Client: How does a small helical binder cover exposed hydrophobic side chains when charged groups lie among them? That is the problem on this flagellar biosynthesis/type III secretory pathway chaperone from Solimonas.

The target is: MNPIANASLEDRLQQNLQAQLDCTRQLAELLSQERGALVGSDVERLEQLTQAKAEAAGQLQNLHRGLLQLRGNSRQALDLWLGGLRAALLAQWRQLIELAEQCRRANDDNAQLLASREAQLRNTLRVLRPAGSAEVYGRRGSFDLGLPGRSFGSA

The starting 68-residue minibinder is: MINFEGLSPEERREKLKEIYKILKRDVKKRREAGEEVDEDEEAILLIVIIEIASEGNELLESLIKLLQ

Consultant: It has to bury nonpolar surface while leaving charges either water or a partner. Every structure and binding effect here is a computed judgment about a modelled interface, not a measurement. Each variant is built on and compared with the running best, initially your starting sequence.

Client: What does Leu46His do, in the binder's second helix?

Consultant: Predicted affinity is about unchanged, so leucine stays. Histidine meets the same target residues, Ser41, Val43 and Leu121, though other binder residues lose touch with Val43. The position seems to tolerate a more polar side chain.

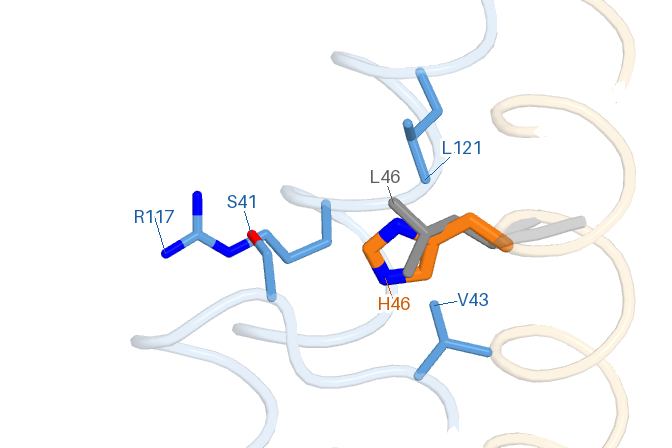
Leu46His, with the old side chain gray, the new one orange, and target Ser41, Val43, Arg117 and Leu121 blue. Dashes in these pictures mark polar contacts in a single prediction; the text goes by what most predictions agree on, which may be fewer bonds.

Client: And Ile44Val with Ala53Arg, on that same helix?

Consultant: The pair is predicted to weaken binding greatly. Binder Ile44 and Ala53 originally rest against target Leu125 and Leu114 respectively, but the variant cannot be placed reliably. A large cation may fit poorly where alanine sits, although shortening Ile44 could also contribute.

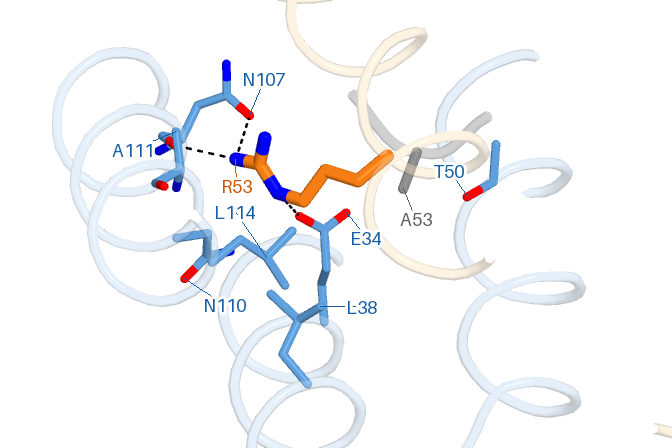
Ala53Arg among target residues including Glu34, Asn110 and Leu114.

Client: What about Ile22Thr, in the first helix?

Consultant: It is expected to leave affinity much the same, and is not kept. Neither side chain touches the target consistently, which probably explains the tolerance.

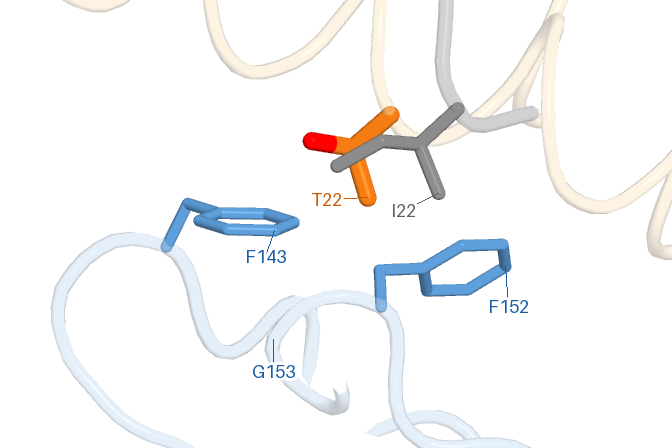
Ile22Thr with target Phe143, Phe152 and Gly153.

Client: How about Glu41Val plus Leu45Phe, in the second helix?

Consultant: Predicted affinity falls. Binder position 41 has no stable contact either way, while Phe45 loses leucine's contact with target Val43 and the binder shifts. The ring may fit less well, but the two effects cannot be separated.

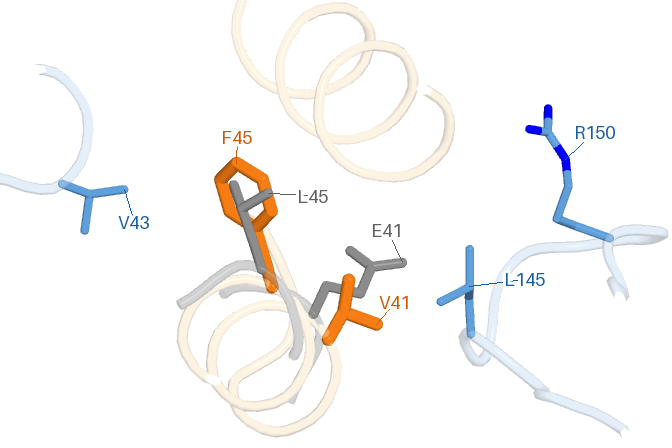
Glu41Val and Leu45Phe with target Val43, Leu145 and Arg150.

Client: What happens with Gln68Lys, at the binder's C-terminus?

Consultant: Predicted binding holds steady, and glutamine stays. Its hydrogen bond to target Glu101 gives way to lysine's faint contact with target Trp93 and Ile97, suggesting that this terminal bond is dispensable.

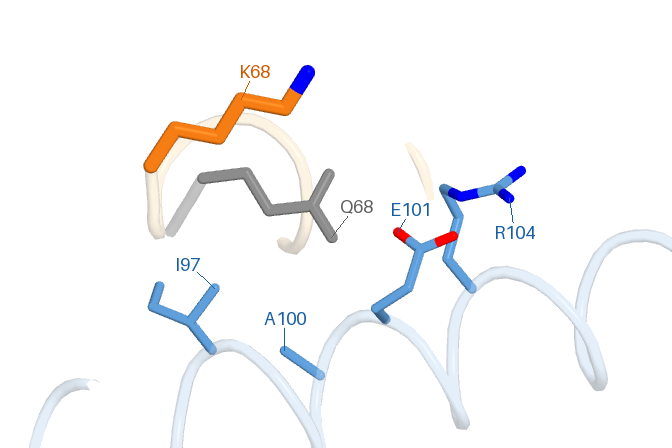
Gln68Lys with target Ile97, Glu101 and Arg104.

Client: And Ile47Ser, within the second helix?

Consultant: This is expected to reduce affinity sharply. Binder Ile47 nestles against target Leu121, Arg122 and Leu125; with serine, no dependable binding arrangement emerges. A small hydroxyl-bearing side chain probably cannot cover those leucines and the nonpolar stem of the arginine.

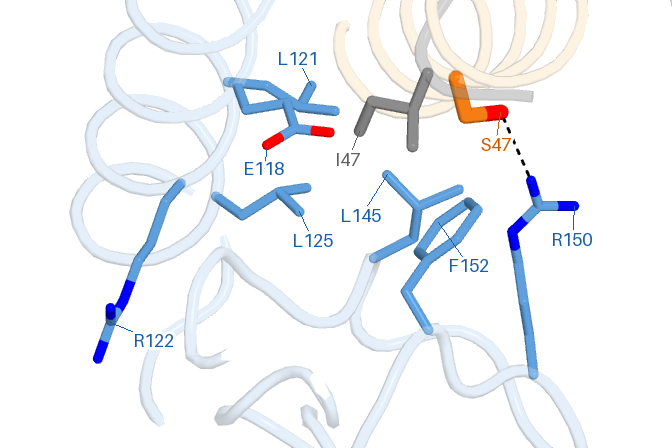
Ile47Ser amid target residues including Leu121, Arg122 and Leu125.

Client: Suppose Leu46Ala comes with Ile49Lys?

Consultant: Together they are predicted to impair binding. Binder Ala46 keeps target Leu121 but no longer reaches Ser41 or Val43. Binder Lys49 retains isoleucine's contacts with target Val43, Leu46 and Glu47, without forming a salt bridge. Lost bulk, charge beside nonpolar groups, or both could be responsible.

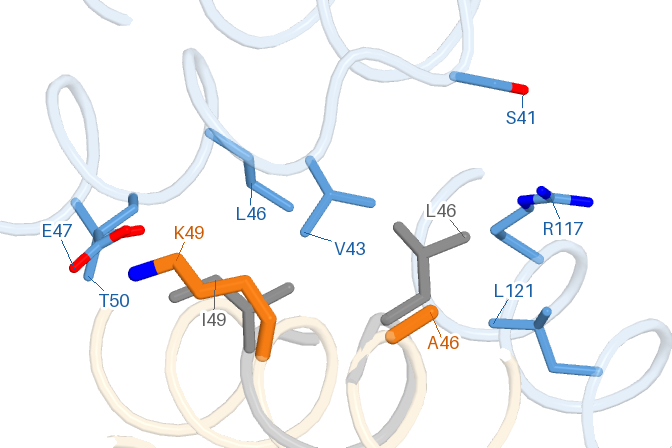
Leu46Ala and Ile49Lys with target Val43, Leu46, Glu47 and Leu121.

Client: What of Ile44Phe and Glu51Tyr, both in the second helix?

Consultant: Predicted affinity falls steeply. Binder Phe44 trades target Leu125 and Leu145 for Leu147. Binder Tyr51 hydrogen-bonds to target Glu118 and Arg122, removing a close approach of like charges with the former but also a salt bridge with the latter. The new bonds apparently fail to offset the altered packing or lost charge pairing.

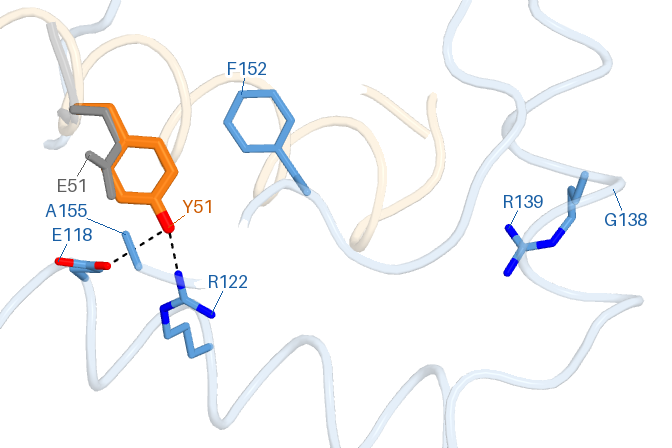
Glu51Tyr with target residues including Glu118 and Arg122.

Client: And Asp26Leu with Ile50Lys, one in each helix?

Consultant: They are predicted to impair binding severely. Binder Asp26 has no regular target partner, whereas Ile50 lies against target Leu114 and Arg117. The variant's placement is uncertain. Lysine beside a leucine and a positive arginine is a plausible cause, though it is not isolated.

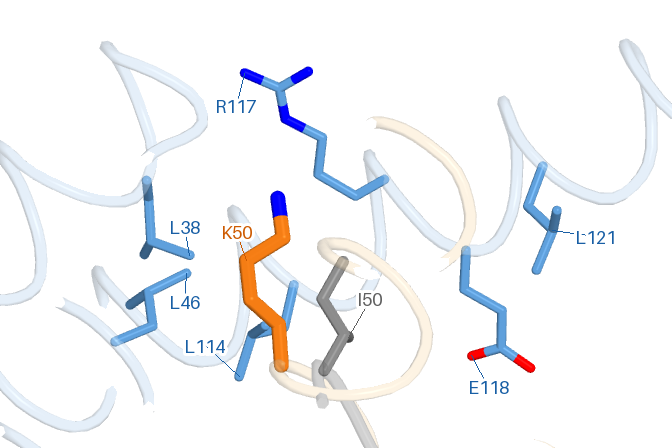
Ile50Lys among target residues including Leu114, Arg117 and Leu121.

Client: How does Leu16Trp, in the first helix, fare with Glu51Asp?

Consultant: The combination is expected to reduce affinity greatly. Both new side chains reach target Tyr137, although binder Leu16 had no lasting contact. Asp51, however, loses glutamate's salt bridge to target Arg122 and its contact with Glu118. Reach may matter as well as charge, but the bulky tryptophan could also be costly.

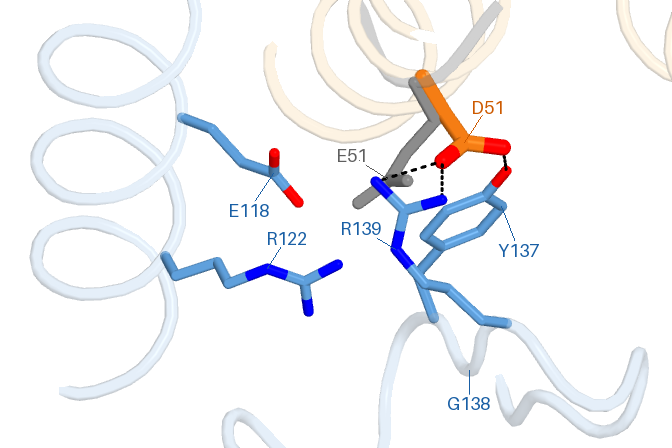
Glu51Asp with target Glu118, Arg122 and Tyr137.

Client: What about Asn3His, in the N-terminal loop?

Consultant: It is predicted to improve binding, and this variant becomes the running best. Neither residue holds a target contact, but neighbouring binder Ile2 now meets target Leu145. The benefit may be indirect, through the way the loop lies.

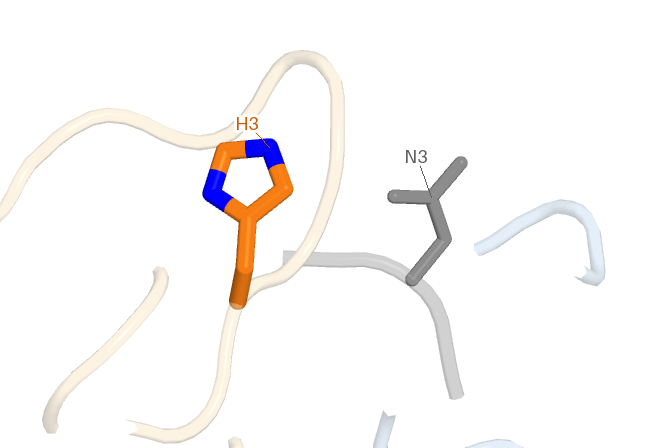
Asn3His, with the old binder laid onto the new pose and no target residue near enough to draw.

Client: And Ile47Leu?

Consultant: Predicted affinity hardly moves, so isoleucine stays. In the running best it touches target Glu118, Leu121, Arg122 and Leu147. Leucine keeps Glu118 and Leu121, while contacts appear elsewhere, including a backbone hydrogen bond between binder His3 and target Asp144. Compared with serine, this suggests hydrophobic bulk matters more than exact branching.

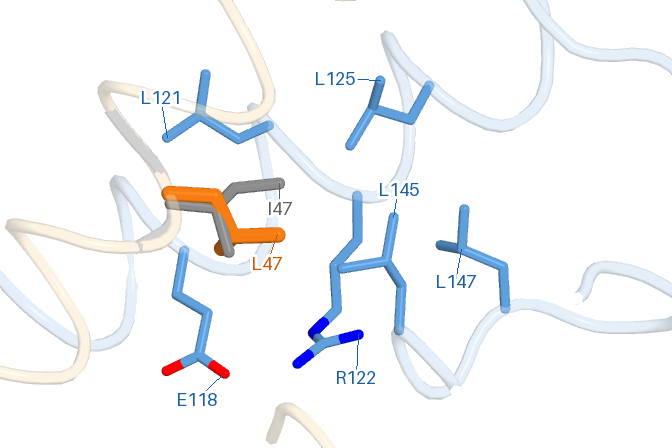
Ile47Leu with target Glu118, Leu121, Arg122 and Leu147.

Client: What does Tyr20Arg do in the first helix?

Consultant: Binding is predicted to stay similar, and tyrosine remains. It rests against and hydrogen-bonds to target Glu47, which arginine only grazes. An opposite charge nearby does not guarantee a salt bridge.

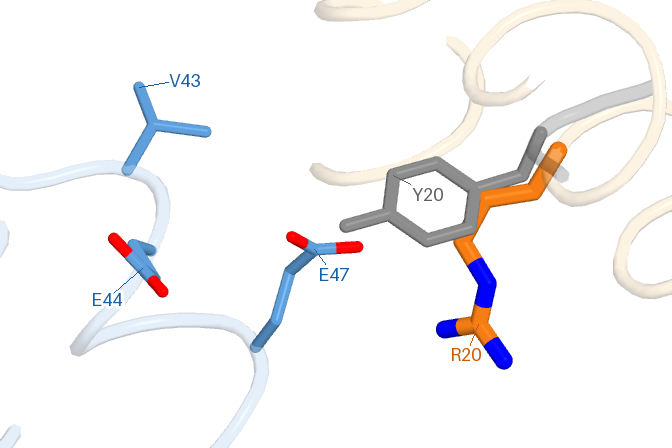
Tyr20Arg with target Val43, Glu44 and Glu47.

Client: How about Ile50Trp with Ile52Ala, in the second helix?

Consultant: Predicted affinity falls a long way. Binder Ile50 normally covers target Leu114 and Arg117, while Ile52 just brushes target Thr50; the variant has no trustworthy placement. Tryptophan may be too large, though trimming Ile52 could disturb the binder's own packing.

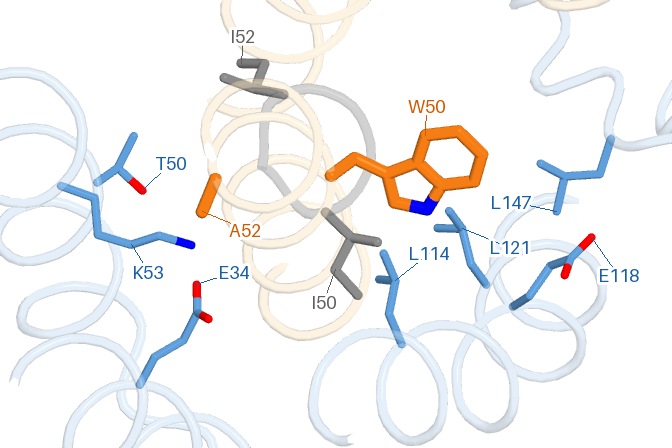
Ile50Trp and Ile52Ala with target Thr50, Leu114 and Leu121.

Client: And Leu46His together with Gly56Met, further along that helix?

Consultant: This pair is predicted to strengthen binding, and both substitutions join His3 in the running best. Binder His46 keeps target Leu121 and exchanges Ser41 for Val43. Where glycine has no steady partner, Met56 reaches target Thr50, Lys53 and Ala54. Since Leu46His alone is neutral in the starting design, methionine probably supplies the gain, by filling space or favoring the helix.

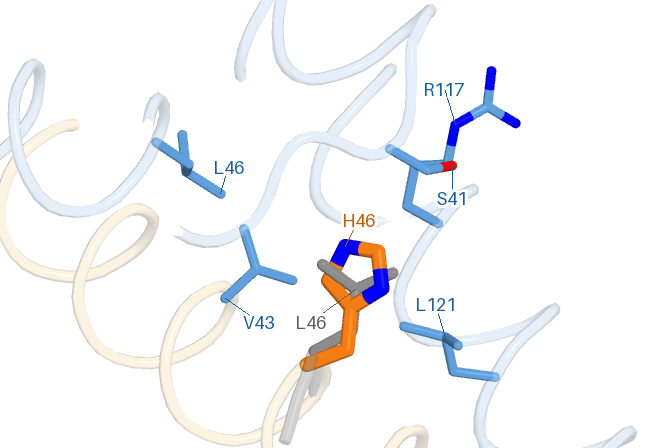
Leu46His with target Ser41, Val43, Leu46 and Leu121.

Client: What follows from Ile2Ser, in the N-terminal loop?

Consultant: It is expected to reduce affinity. Isoleucine sits against target Leu145, whereas serine only skims Asp144 and Leu145, and binder Met1 loses its backbone hydrogen bond to target Arg122. A hydrophobic side chain seems to help hold this loop in place.

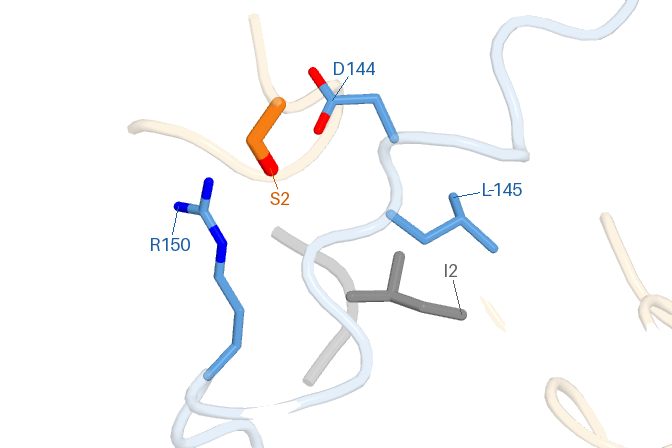
Ile2Ser with target Asp144, Leu145 and Arg150, the old binder laid onto the new pose.

Client: What about Asp40Val with Glu51Tyr, in the second helix?

Consultant: These are predicted to weaken binding. Binder Val40 still touches target Leu128 and Arg129 but loses the salt bridge to Arg129. Binder Tyr51 adds contact with target Leu145, but replaces the Arg122 salt bridge with a hydrogen bond. Either lost charge pair could matter.

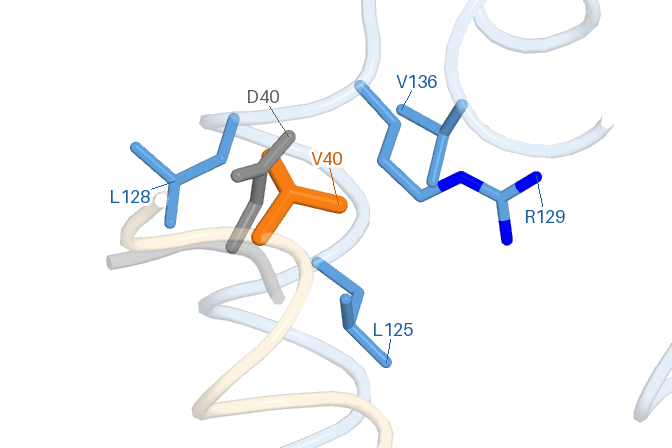
Asp40Val with target Leu125, Leu128, Arg129 and Val136.

Client: And Phe4Leu in the loop, with Leu23Met in the first helix?

Consultant: Predicted affinity falls. Binder position 4 goes from no consistent contact to grazing target Gly141, while position 23 gives up target Val136 for a light touch on Phe143. The binder shifts, and its Ile47 loses target Glu118 and Leu147. That displacement may explain the result, but neither substitution can be singled out.

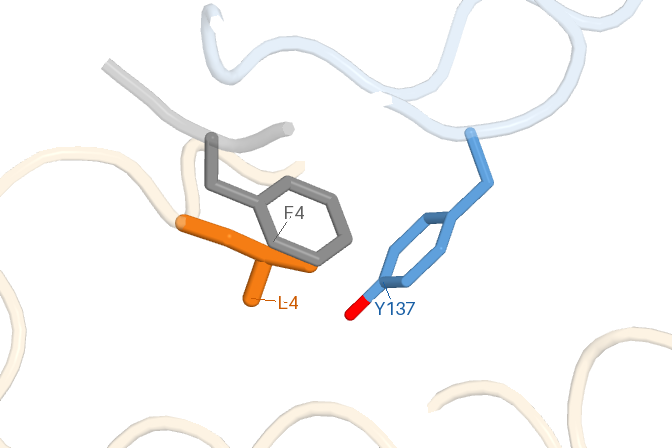
Phe4Leu with target Tyr137.

Client: Which design comes out best overall?

Consultant: The one carrying Asn3His, Leu46His and Gly56Met. Its interface is modelled with confidence, and together these substitutions are expected to enhance affinity greatly over the start.

Its sequence is: MIHFEGLSPEERREKLKEIYKILKRDVKKRREAGEEVDEDEEAILHIVIIEIASEMNELLESLIKLLQ

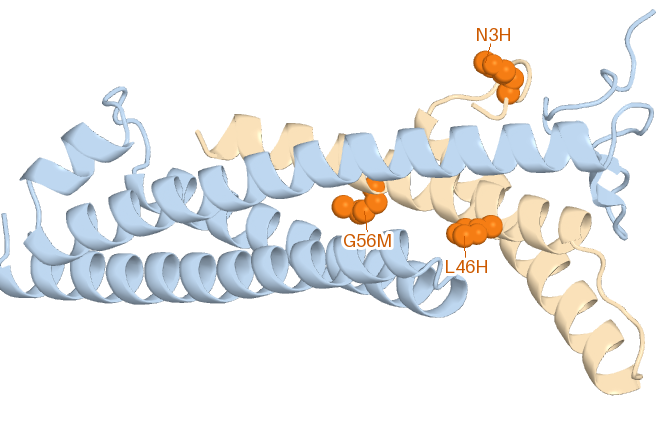
The final complex, with the target pale blue, the binder pale orange, and the side chains from Asn3His, Leu46His and Gly56Met as orange spheres.

Client: So what does this target want from a binder?

Consultant: The predictions favor medium-sized hydrophobic side chains along the second helix: isoleucine or leucine at binder position 47 against target Leu121, isoleucines at 44, 49 and 50, and probably methionine at 56. Binder Leu60, Leu63, Ile64 and Leu67 extend that face, though no variant probes them, and Ile2 adds a loop contact with target Leu145.

They also favor keeping binder Asp40 and Glu51 opposite target Arg129 and Arg122, and a small residue at binder position 53. Those preferences, like the ones at 44, 49 and 50, rest on paired substitutions and are less certain. Binder positions 20, 22, 46 and 68 tolerate the single changes described. The predictions argue against serine at binder positions 2 and 47 and, more tentatively, against positive charges at 49, 50 or 53 and large aromatic rings at 44, 45 or 50.